The binder covers a patch of short helices and connecting loops on an XRE-family helix-turn-helix transcriptional regulator from Desulfobacterales, a surface where charged, polar and nonpolar side chains lie close together. The binder is an antibody Fv, and its heavy and light chains are each numbered sequentially, without an antibody numbering scheme. All structures and binding effects here are computed, and however reasonable they look, none has been measured.

Target sequence: MAVFADELKRLRQAKQVSTAEAARAVGIPQSRYSELERGVRVAGEGQIERLEKYYEVDAGTLAALMQKQWDELMQAVAA

Starting design: VH: EVQLVESGGGLVQPGGSLRLSCAASEITISKSWMRWVRQAPGKGLEWVSDIDLDGSILYADSVKGRFSISRDNSKNTMYLQMSDLRAEDTAVYYCARDGYDSFIKLDVWGQGTTVTVSS VL: DIQMTQSPASLSASVGDRVTISCQASQDIYEYLNWYQHKPGRAPKLLIFDATRLQTGVPSRFSGSGSGTHFTLTISSLQPEDIATYYCLQEYSDPYTFGGGTKVEIK

The predicted pose of the binder on its target:
């Protein structure tokens, strides 16, 4: 379970666009966009900002989920 | 450790064919973003082809229609089938693994295999 | 296709010098620019990815900056083992394209 990746996929599916369309719209290569949705890539601050604007969510919403996903991974490693 | 080993290079006449192999260990090829890069003698690096996690394939314009990238998951091996070879295809060919594993950026390359296209 | 123009084509510097290499894209590639080091007889090695991020195991004397169309690789204090050719690669849009390379030598 990856809270950022899952929410990103939900937002894209709600907008009814492909990963290629979403990737082009936010200036992220399609393959890297796919990695974000699979929960294997960390999103940078610039990428998060563009995603928040594109999906029309409040600033910081996706940033908080990325941080939570990262923290959960780090806790699993530390346990 | 993750290791990539290229093979299948050699001398071939113009118009001929070769198949390069990239055998992987400690990495699952079917779940990896894989790449071919080449360097002709005295020249810079040139990107050749990618195959990503979902099987999407990209080619450089200079090889499109002549080269075909594929993978055989049962052998954990990626291939580059080269057809209609030309002198300008003479190069050292590298396979590489790109992408991430648990948020760590990977940079794994083979040592290269040499293709010489000559009469 | 996106053209990547690298400068200078070659340079010579002394050990300890600060070295700066430039890469210019023909269109906006955002941050999708990598820097590679390539020594003869060796595989290329990733130094910097996404314009500014240092790869694991790469010495901190290497740094990258820039976004959009203009990018730099800086070696803060050149070492003898840094003799190599350096390449930028854009990974924003296929076909992906390398710069022409910068050959770095010691005086």
């Amino acid at each position: 379970m990856a809270v950022f990746a899952d929410e990103l996929k939900r937002l894209r599916q709600a907008k009814q666009v492909s990963t290629a369309e979403a990737a082009r719209a936010v200036g992220i290569p399609q393959s890297r966009y796919s990695e974000l949705e699979r929960g294997v890539r960390v999103a940078g601050e610039g990428q998060i900002e563009r995603l928040e604007k594109y999906y029309e969510v409040d600033a910081g919403t996706l940033a908080a989920l990325m941080q939570k996903q990262w923290d959960e991974l780090m806790q699993a490693v530390a346990a | 450790e993750v290791q990539l080993v290229e093979s299948g290079g050699g001398l071939v006449q113009p118009g001929g064919s070769l198949r390069l192999s990239c055998a992987a260990s400690e990495i699952t090829i079917s779940k990896s973003w894989m790449r071919w890069v080449r360097q002709a003698p005295g020249k810079g690096l040139e990107w050749v082809s990618d195959i990503d996690l979902d099987g999407s394939i990209l080619y450089a314009d200079s090889v499109k229609g002549r080269f075909s990238i594929s993978r055989d998951n049962s052998k954990n091996t990626m291939y580059l089938q080269m057809s209609d070879l030309r002198a300008e295809d003479t190069a050292v060919y590298y396979c590489a693994r790109d992408g991430y594993d648990s948020f760590i950026k990977l940079d794994v390359w083979g040592q290269g295999t040499t293709v010489t296209v000559s009469s | 296709d996106i053209q990547m123009t690298q400068s200078p084509a070659s340079l010579s510097a002394s050990v300890g010098d600060r070295v700066t290499i430039s890469c210019q894209a023909s269109q906006d590639i955002y941050e999708y620019l990598n820097w590679y080091q390539h020594k003869p007889g060796r595989a290329p090695k990733l130094l910097i990815f996404d314009a500014t991020r240092l790869q694991t195991g790469v010495p901190s004397r290497f740094s990258g900056s820039g976004s959009g169309t203009h990018f730099t690789l800086t070696i803060s204090s050149l070492q003898p083992e840094d003799i190599a050719t350096y390449y930028c690669l854009q990974e924003y849009s296929d076909p992906y394209t390398f710069g022409g390379g910068t050959k770095v030598e010691i005086k």

The starting design, which the model cannot place on the target with confidence, is the first running best. Each step mutates the running best and is compared with it.

The first step pairs heavy K105T, in CDR-H3, with light D50L, in CDR-L2. For this pair, predicted binding to the target is lower. The mutations remove one positive and one negative charge, but neither design has a reliable pose, so no contact explains the decline. Both are discarded.

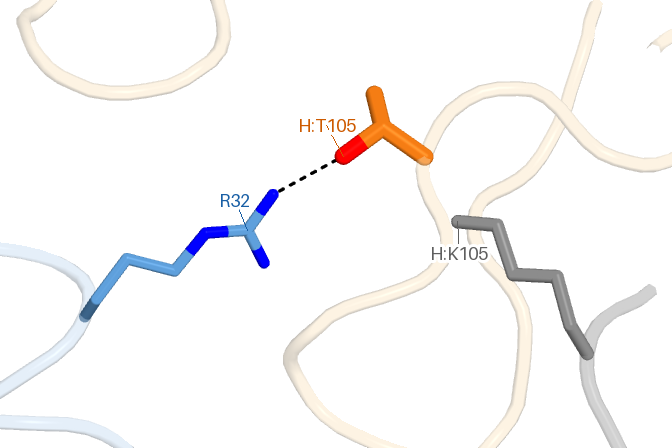
Heavy K105T near target R32, with the old binder laid onto the new pose, the old side chain in gray, the new one in orange and target residues in blue. In every panel, a dashed line is a polar contact in that particular model; the text counts only contacts that most of the models share.

The interface after heavy Y100Q, in CDR-H3, is plausibly less stable in the model. Glutamine replaces a broad aromatic ring with a flexible polar chain, which may offer less surface for packing. That is only a guess, since the pose remains uncertain, and tyrosine stays.

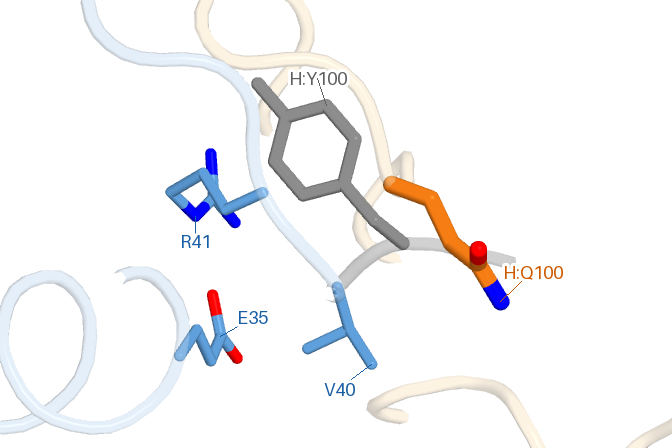
Heavy Y100Q with target E35, V40 and R41.

With light Y32F, in CDR-L1, predicted affinity probably rises above the running best. A credible pose now appears, with the phenylalanine resting against target I28, P29 and R32. Isoleucine, proline and the hydrocarbon stretch of an arginine all suit a nonpolar ring, and the tyrosine hydroxyl may have been awkward to accommodate among them. This variant becomes the running best.

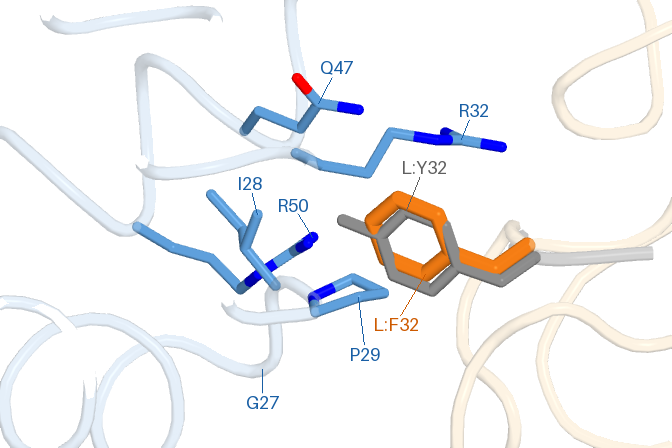
Light Y32F with target I28, P29, R32 and their neighbors.

Given light E31Q, next door in CDR-L1, the model expects greatly diminished binding. The glutamate forms a hydrogen bond to target Q47 and a salt bridge with target R50, whereas the glutamine variant has no dependable pose. Glutamine is about the same size and can still form hydrogen bonds, so the missing negative charge is the likely cause. Glutamate is retained.

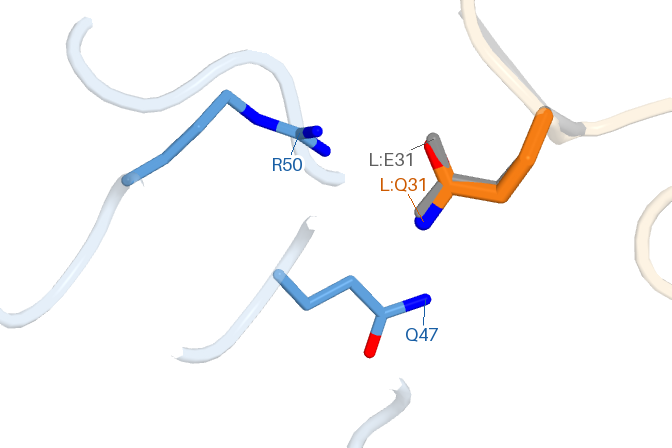
Light E31Q with target Q47 and R50, the variant laid onto the earlier design's pose.

For light F32V, computed binding is lower. The phenylalanine lies against target I28, P29 and R32, but with valine the model loses confidence in the placement. Valine is nonpolar too, so hydrophobicity alone seems insufficient: its short, branched side chain probably cannot span the same surface. The running best is unchanged.

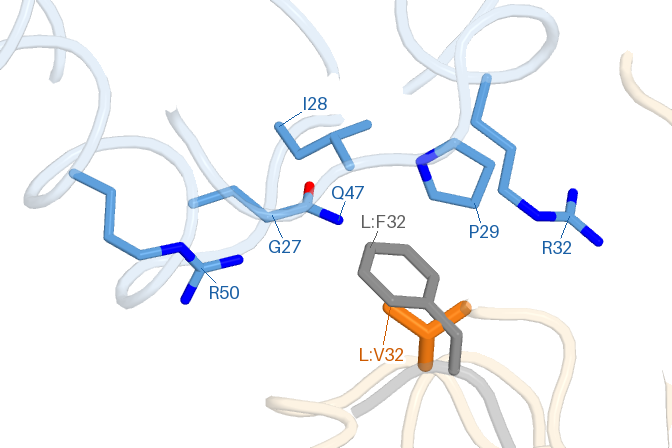
Light F32V with target I28, P29, R32 and surrounding residues.

After heavy Y100F, the modelled interface is plausibly much more stable. Both rings pack against target V40 and R41, so the mutated residue keeps its partners. The new contact is nearby, where heavy F103 gains a backbone-to-backbone hydrogen bond with target V40. Removing the hydroxyl may let CDR-H3 settle against this target loop, showing how a mutation can act through its neighbors. Heavy F100 is carried forward.

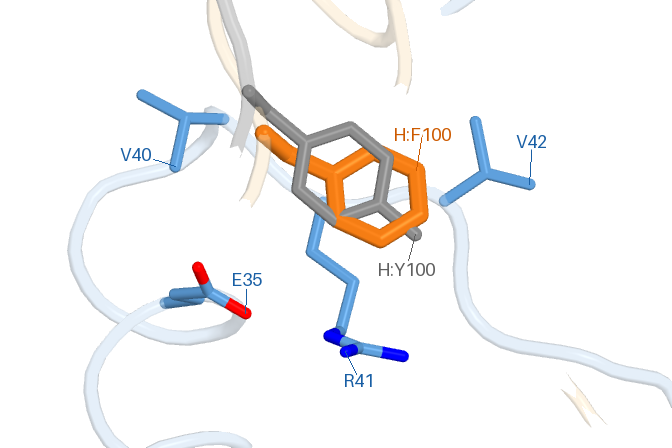
Heavy Y100F with target E35, V40, R41 and V42.

The light F32G variant's predicted affinity sinks far below the running best. The ring by now touches target Q47 as well as I28, P29 and R32, while glycine makes no lasting contact with the target. Together with the valine result, this suggests that the site needs a large side chain to fill it. Phenylalanine stays.

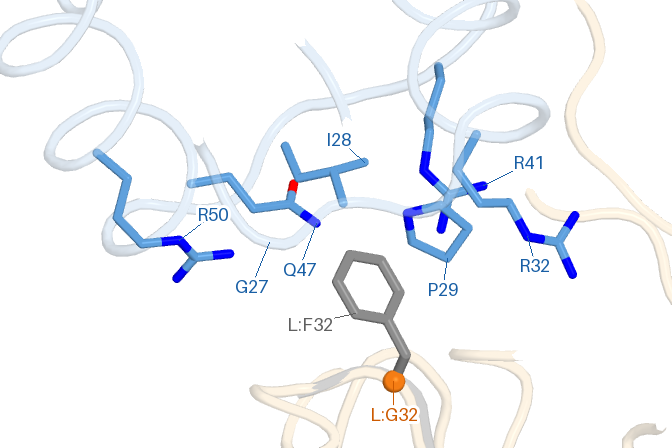
Light F32G with target I28, P29, R32, Q47 and nearby residues.

Given heavy F100T, the model expects much weaker binding. The ring that covers target V40 and R41 is gone, and the pose becomes uncertain. Threonine and, earlier, glutamine both fare worse than the aromatic residues they replace, which points to a need for a broad, flat surface here. The mutation is dropped.

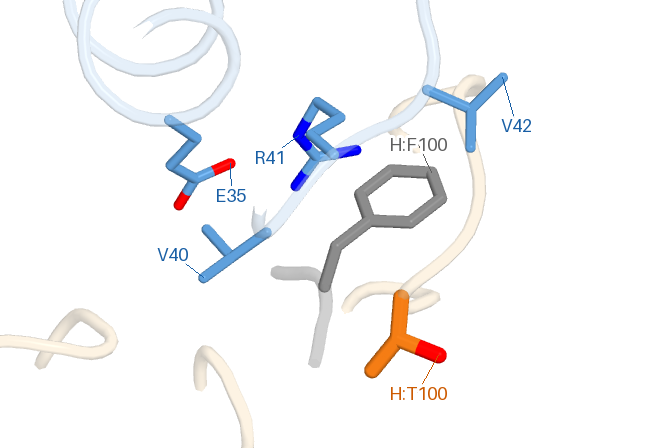
Heavy F100T with target E35, V40, R41 and V42.

The next step combines heavy W33Y, in CDR-H1, with heavy D54Y, in CDR-H2, and predicted binding is far lower. The tryptophan packs against target S31 and R32, but its replacement only grazes target E35. The aspartate's salt bridge with target R38 gives way to a glancing tyrosine contact, and heavy L53 also loses its packing on that arginine. Either mutation could be responsible, and neither is kept.

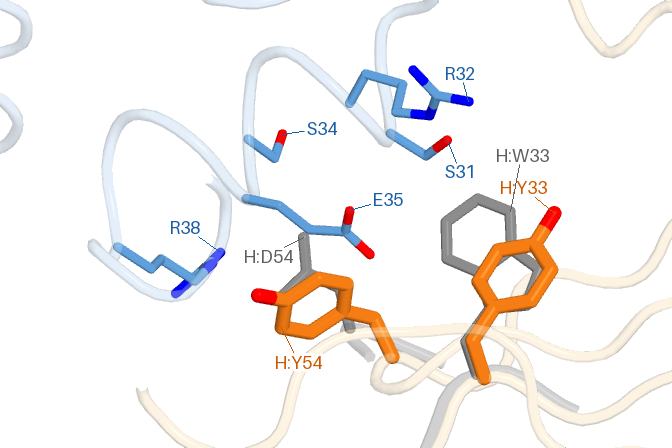
Heavy W33Y and D54Y with target S31, R32, S34, E35 and R38.

The interface after heavy W33H and light Y92F, the latter in CDR-L3, is plausibly more stable in the prediction. Histidine trades the tryptophan's packing on target S31 and R32 for a hydrogen bond to that arginine. Light F92 lies on target G27 and P29, just as the tyrosine did. Heavy D52 also gains packing on target S31, and heavy D54 a hydrogen bond to target S34, perhaps because the smaller histidine lets CDR-H2 approach. The two mutations share the credit and both enter the running best.

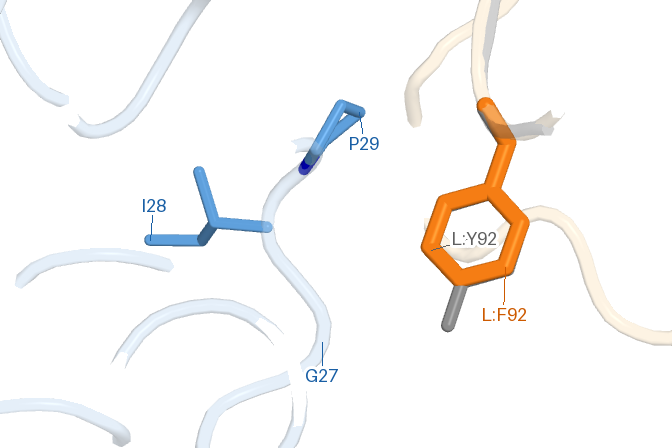
Light Y92F with target G27, I28 and P29.

With light E91P, in CDR-L3, computed affinity probably falls well below the running best. The glutamate forms a salt bridge with target R32, and the proline variant cannot be placed reliably. Proline removes the charge and also restricts the backbone, so both lost attraction and a distorted loop may contribute. Glutamate remains.

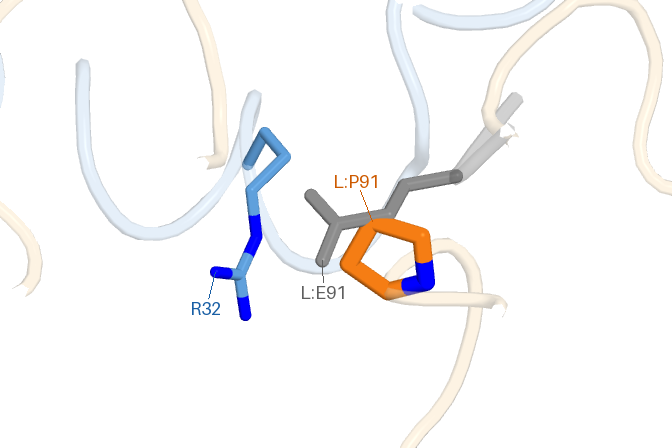
Light E91P with target R32.

Given light E31Q again, now in the updated running best, the model expects sharply diminished binding. The glutamate packs against and hydrogen-bonds to target Q47 while pairing with target R50, and the neutral amide once more leaves the pose unresolved. The intervening gains evidently do not make up for this charge, so light E31 stays.

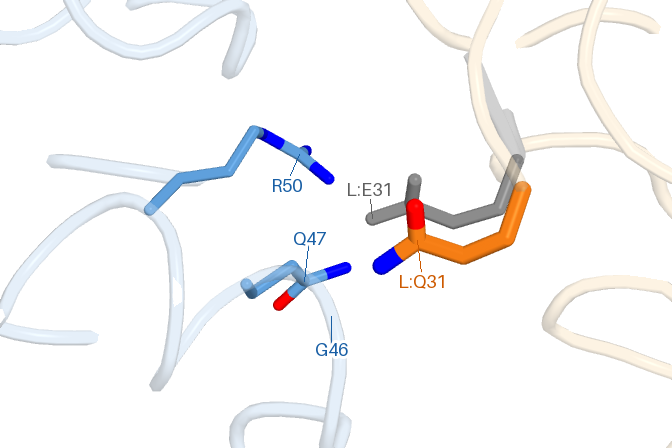
Light E31Q with target G46, Q47 and R50, the variant laid onto the earlier design's pose.

For light F32Y together with light D50Y, predicted binding is much lower. The first returns a hydroxyl to the ring lying on target I28, P29, R32 and Q47, and the second removes a salt bridge with target R41. No trustworthy pose remains. Both changes are plausible liabilities, but their effects cannot be separated, and the pair is set aside.

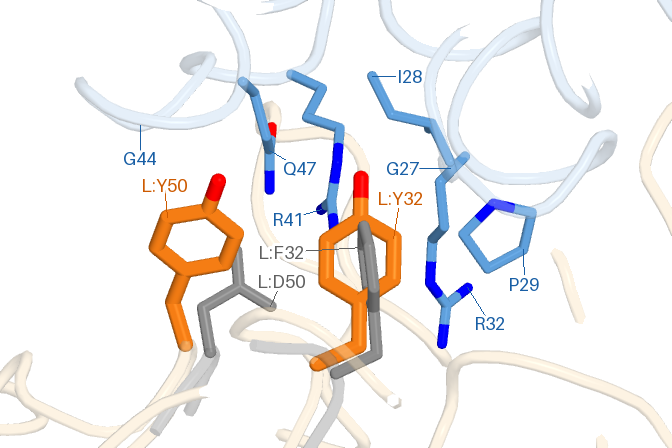
Light F32Y and D50Y with target I28, P29, R32, R41, Q47 and neighbors, the variant laid onto the earlier design's pose.

After light F32Y with light Y96V, in CDR-L3, the modelled interface is plausibly far less stable. Light Y32 keeps the packing on target I28, P29 and R32 and forms a hydrogen bond to target Q47, while light V96 loses the tyrosine's faint contact with target S31. Elsewhere, heavy F100 gains packing on target E35, light D50 gains a salt bridge with target R32, and heavy R35 no longer crowds that arginine with a like charge. However, heavy H33 loses its hydrogen bond to target R32, and heavy D52 its packing on target S31. These mixed changes do not clearly account for so large a drop, a reminder that new polar contacts need not mean a better design. Neither mutation is kept.

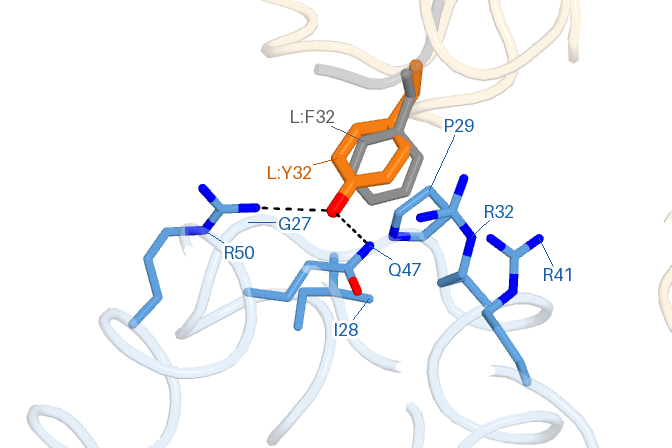
Light F32Y with target I28, P29, R32, Q47 and adjacent residues.

With heavy D54E and light F92G, predicted affinity probably rises above the running best. The longer glutamate keeps the salt bridge with target R38 but gives up the hydrogen bond to target S34, and heavy L53 gains packing on target S34 and E35. Glycine only brushes target P29, where the ring covered both G27 and P29. Heavy H33 loses its hydrogen bond to target R32, and light R53 comes close to the like charge of target R41. Better seating of CDR-H2 may outweigh these costs, though neither mutation is tested alone. Both are carried forward.

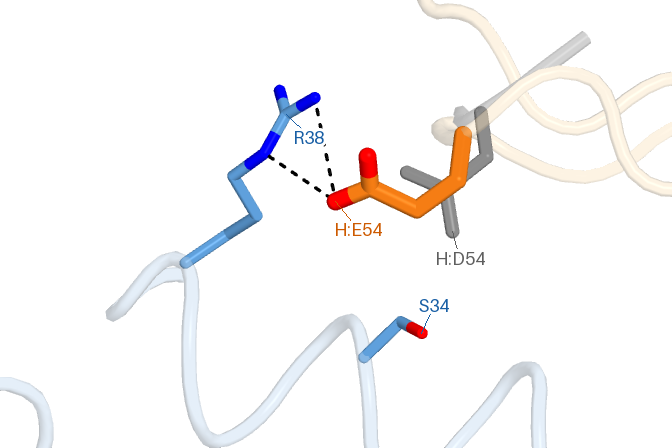
Heavy D54E with target S34 and R38.

This variant is the best overall, with a confidently modelled interface and much stronger predicted binding than the start. It carries heavy W33H, D54E and Y100F, and light Y32F and Y92G.

Final design: VH: EVQLVESGGGLVQPGGSLRLSCAASEITISKSHMRWVRQAPGKGLEWVSDIDLEGSILYADSVKGRFSISRDNSKNTMYLQMSDLRAEDTAVYYCARDGFDSFIKLDVWGQGTTVTVSS VL: DIQMTQSPASLSASVGDRVTISCQASQDIYEFLNWYQHKPGRAPKLLIFDATRLQTGVPSRFSGSGSGTHFTLTISSLQPEDIATYYCLQEGSDPYTFGGGTKVEIK

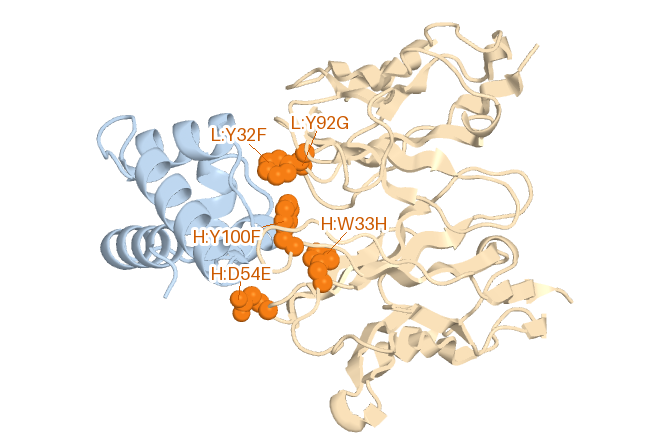
The whole final complex, with the target in pale blue, the binder in pale orange and the side chains that differ from the start as orange spheres.

Against this target, the predictions favor acidic side chains facing its arginines: light E31 at target R50, light E91 and heavy D98 at target R32, light D50 at target R41, and heavy E54 at target R38. The evidence is cleanest for light E31, where even glutamine is a poor substitute. Heavy R35, heavy K105 and light R53 sit near like charges, but no step shows that removing them helps.

The predictions also favor phenylalanine at light 32, over target I28, P29 and R32, and at heavy 100, over target V40 and R41. Heavy F103, never mutated, adds a backbone hydrogen bond to target V40 and packs across target V40 to V42, Q69, W70 and L73. Light 92 appears able to do without a ring, and heavy 33 accepts histidine, each judged only alongside another mutation. The changes to avoid, according to the model, are neutralizing the acids that meet the arginines, shrinking the rings at light 32 and heavy 100, and giving either ring a hydroxyl.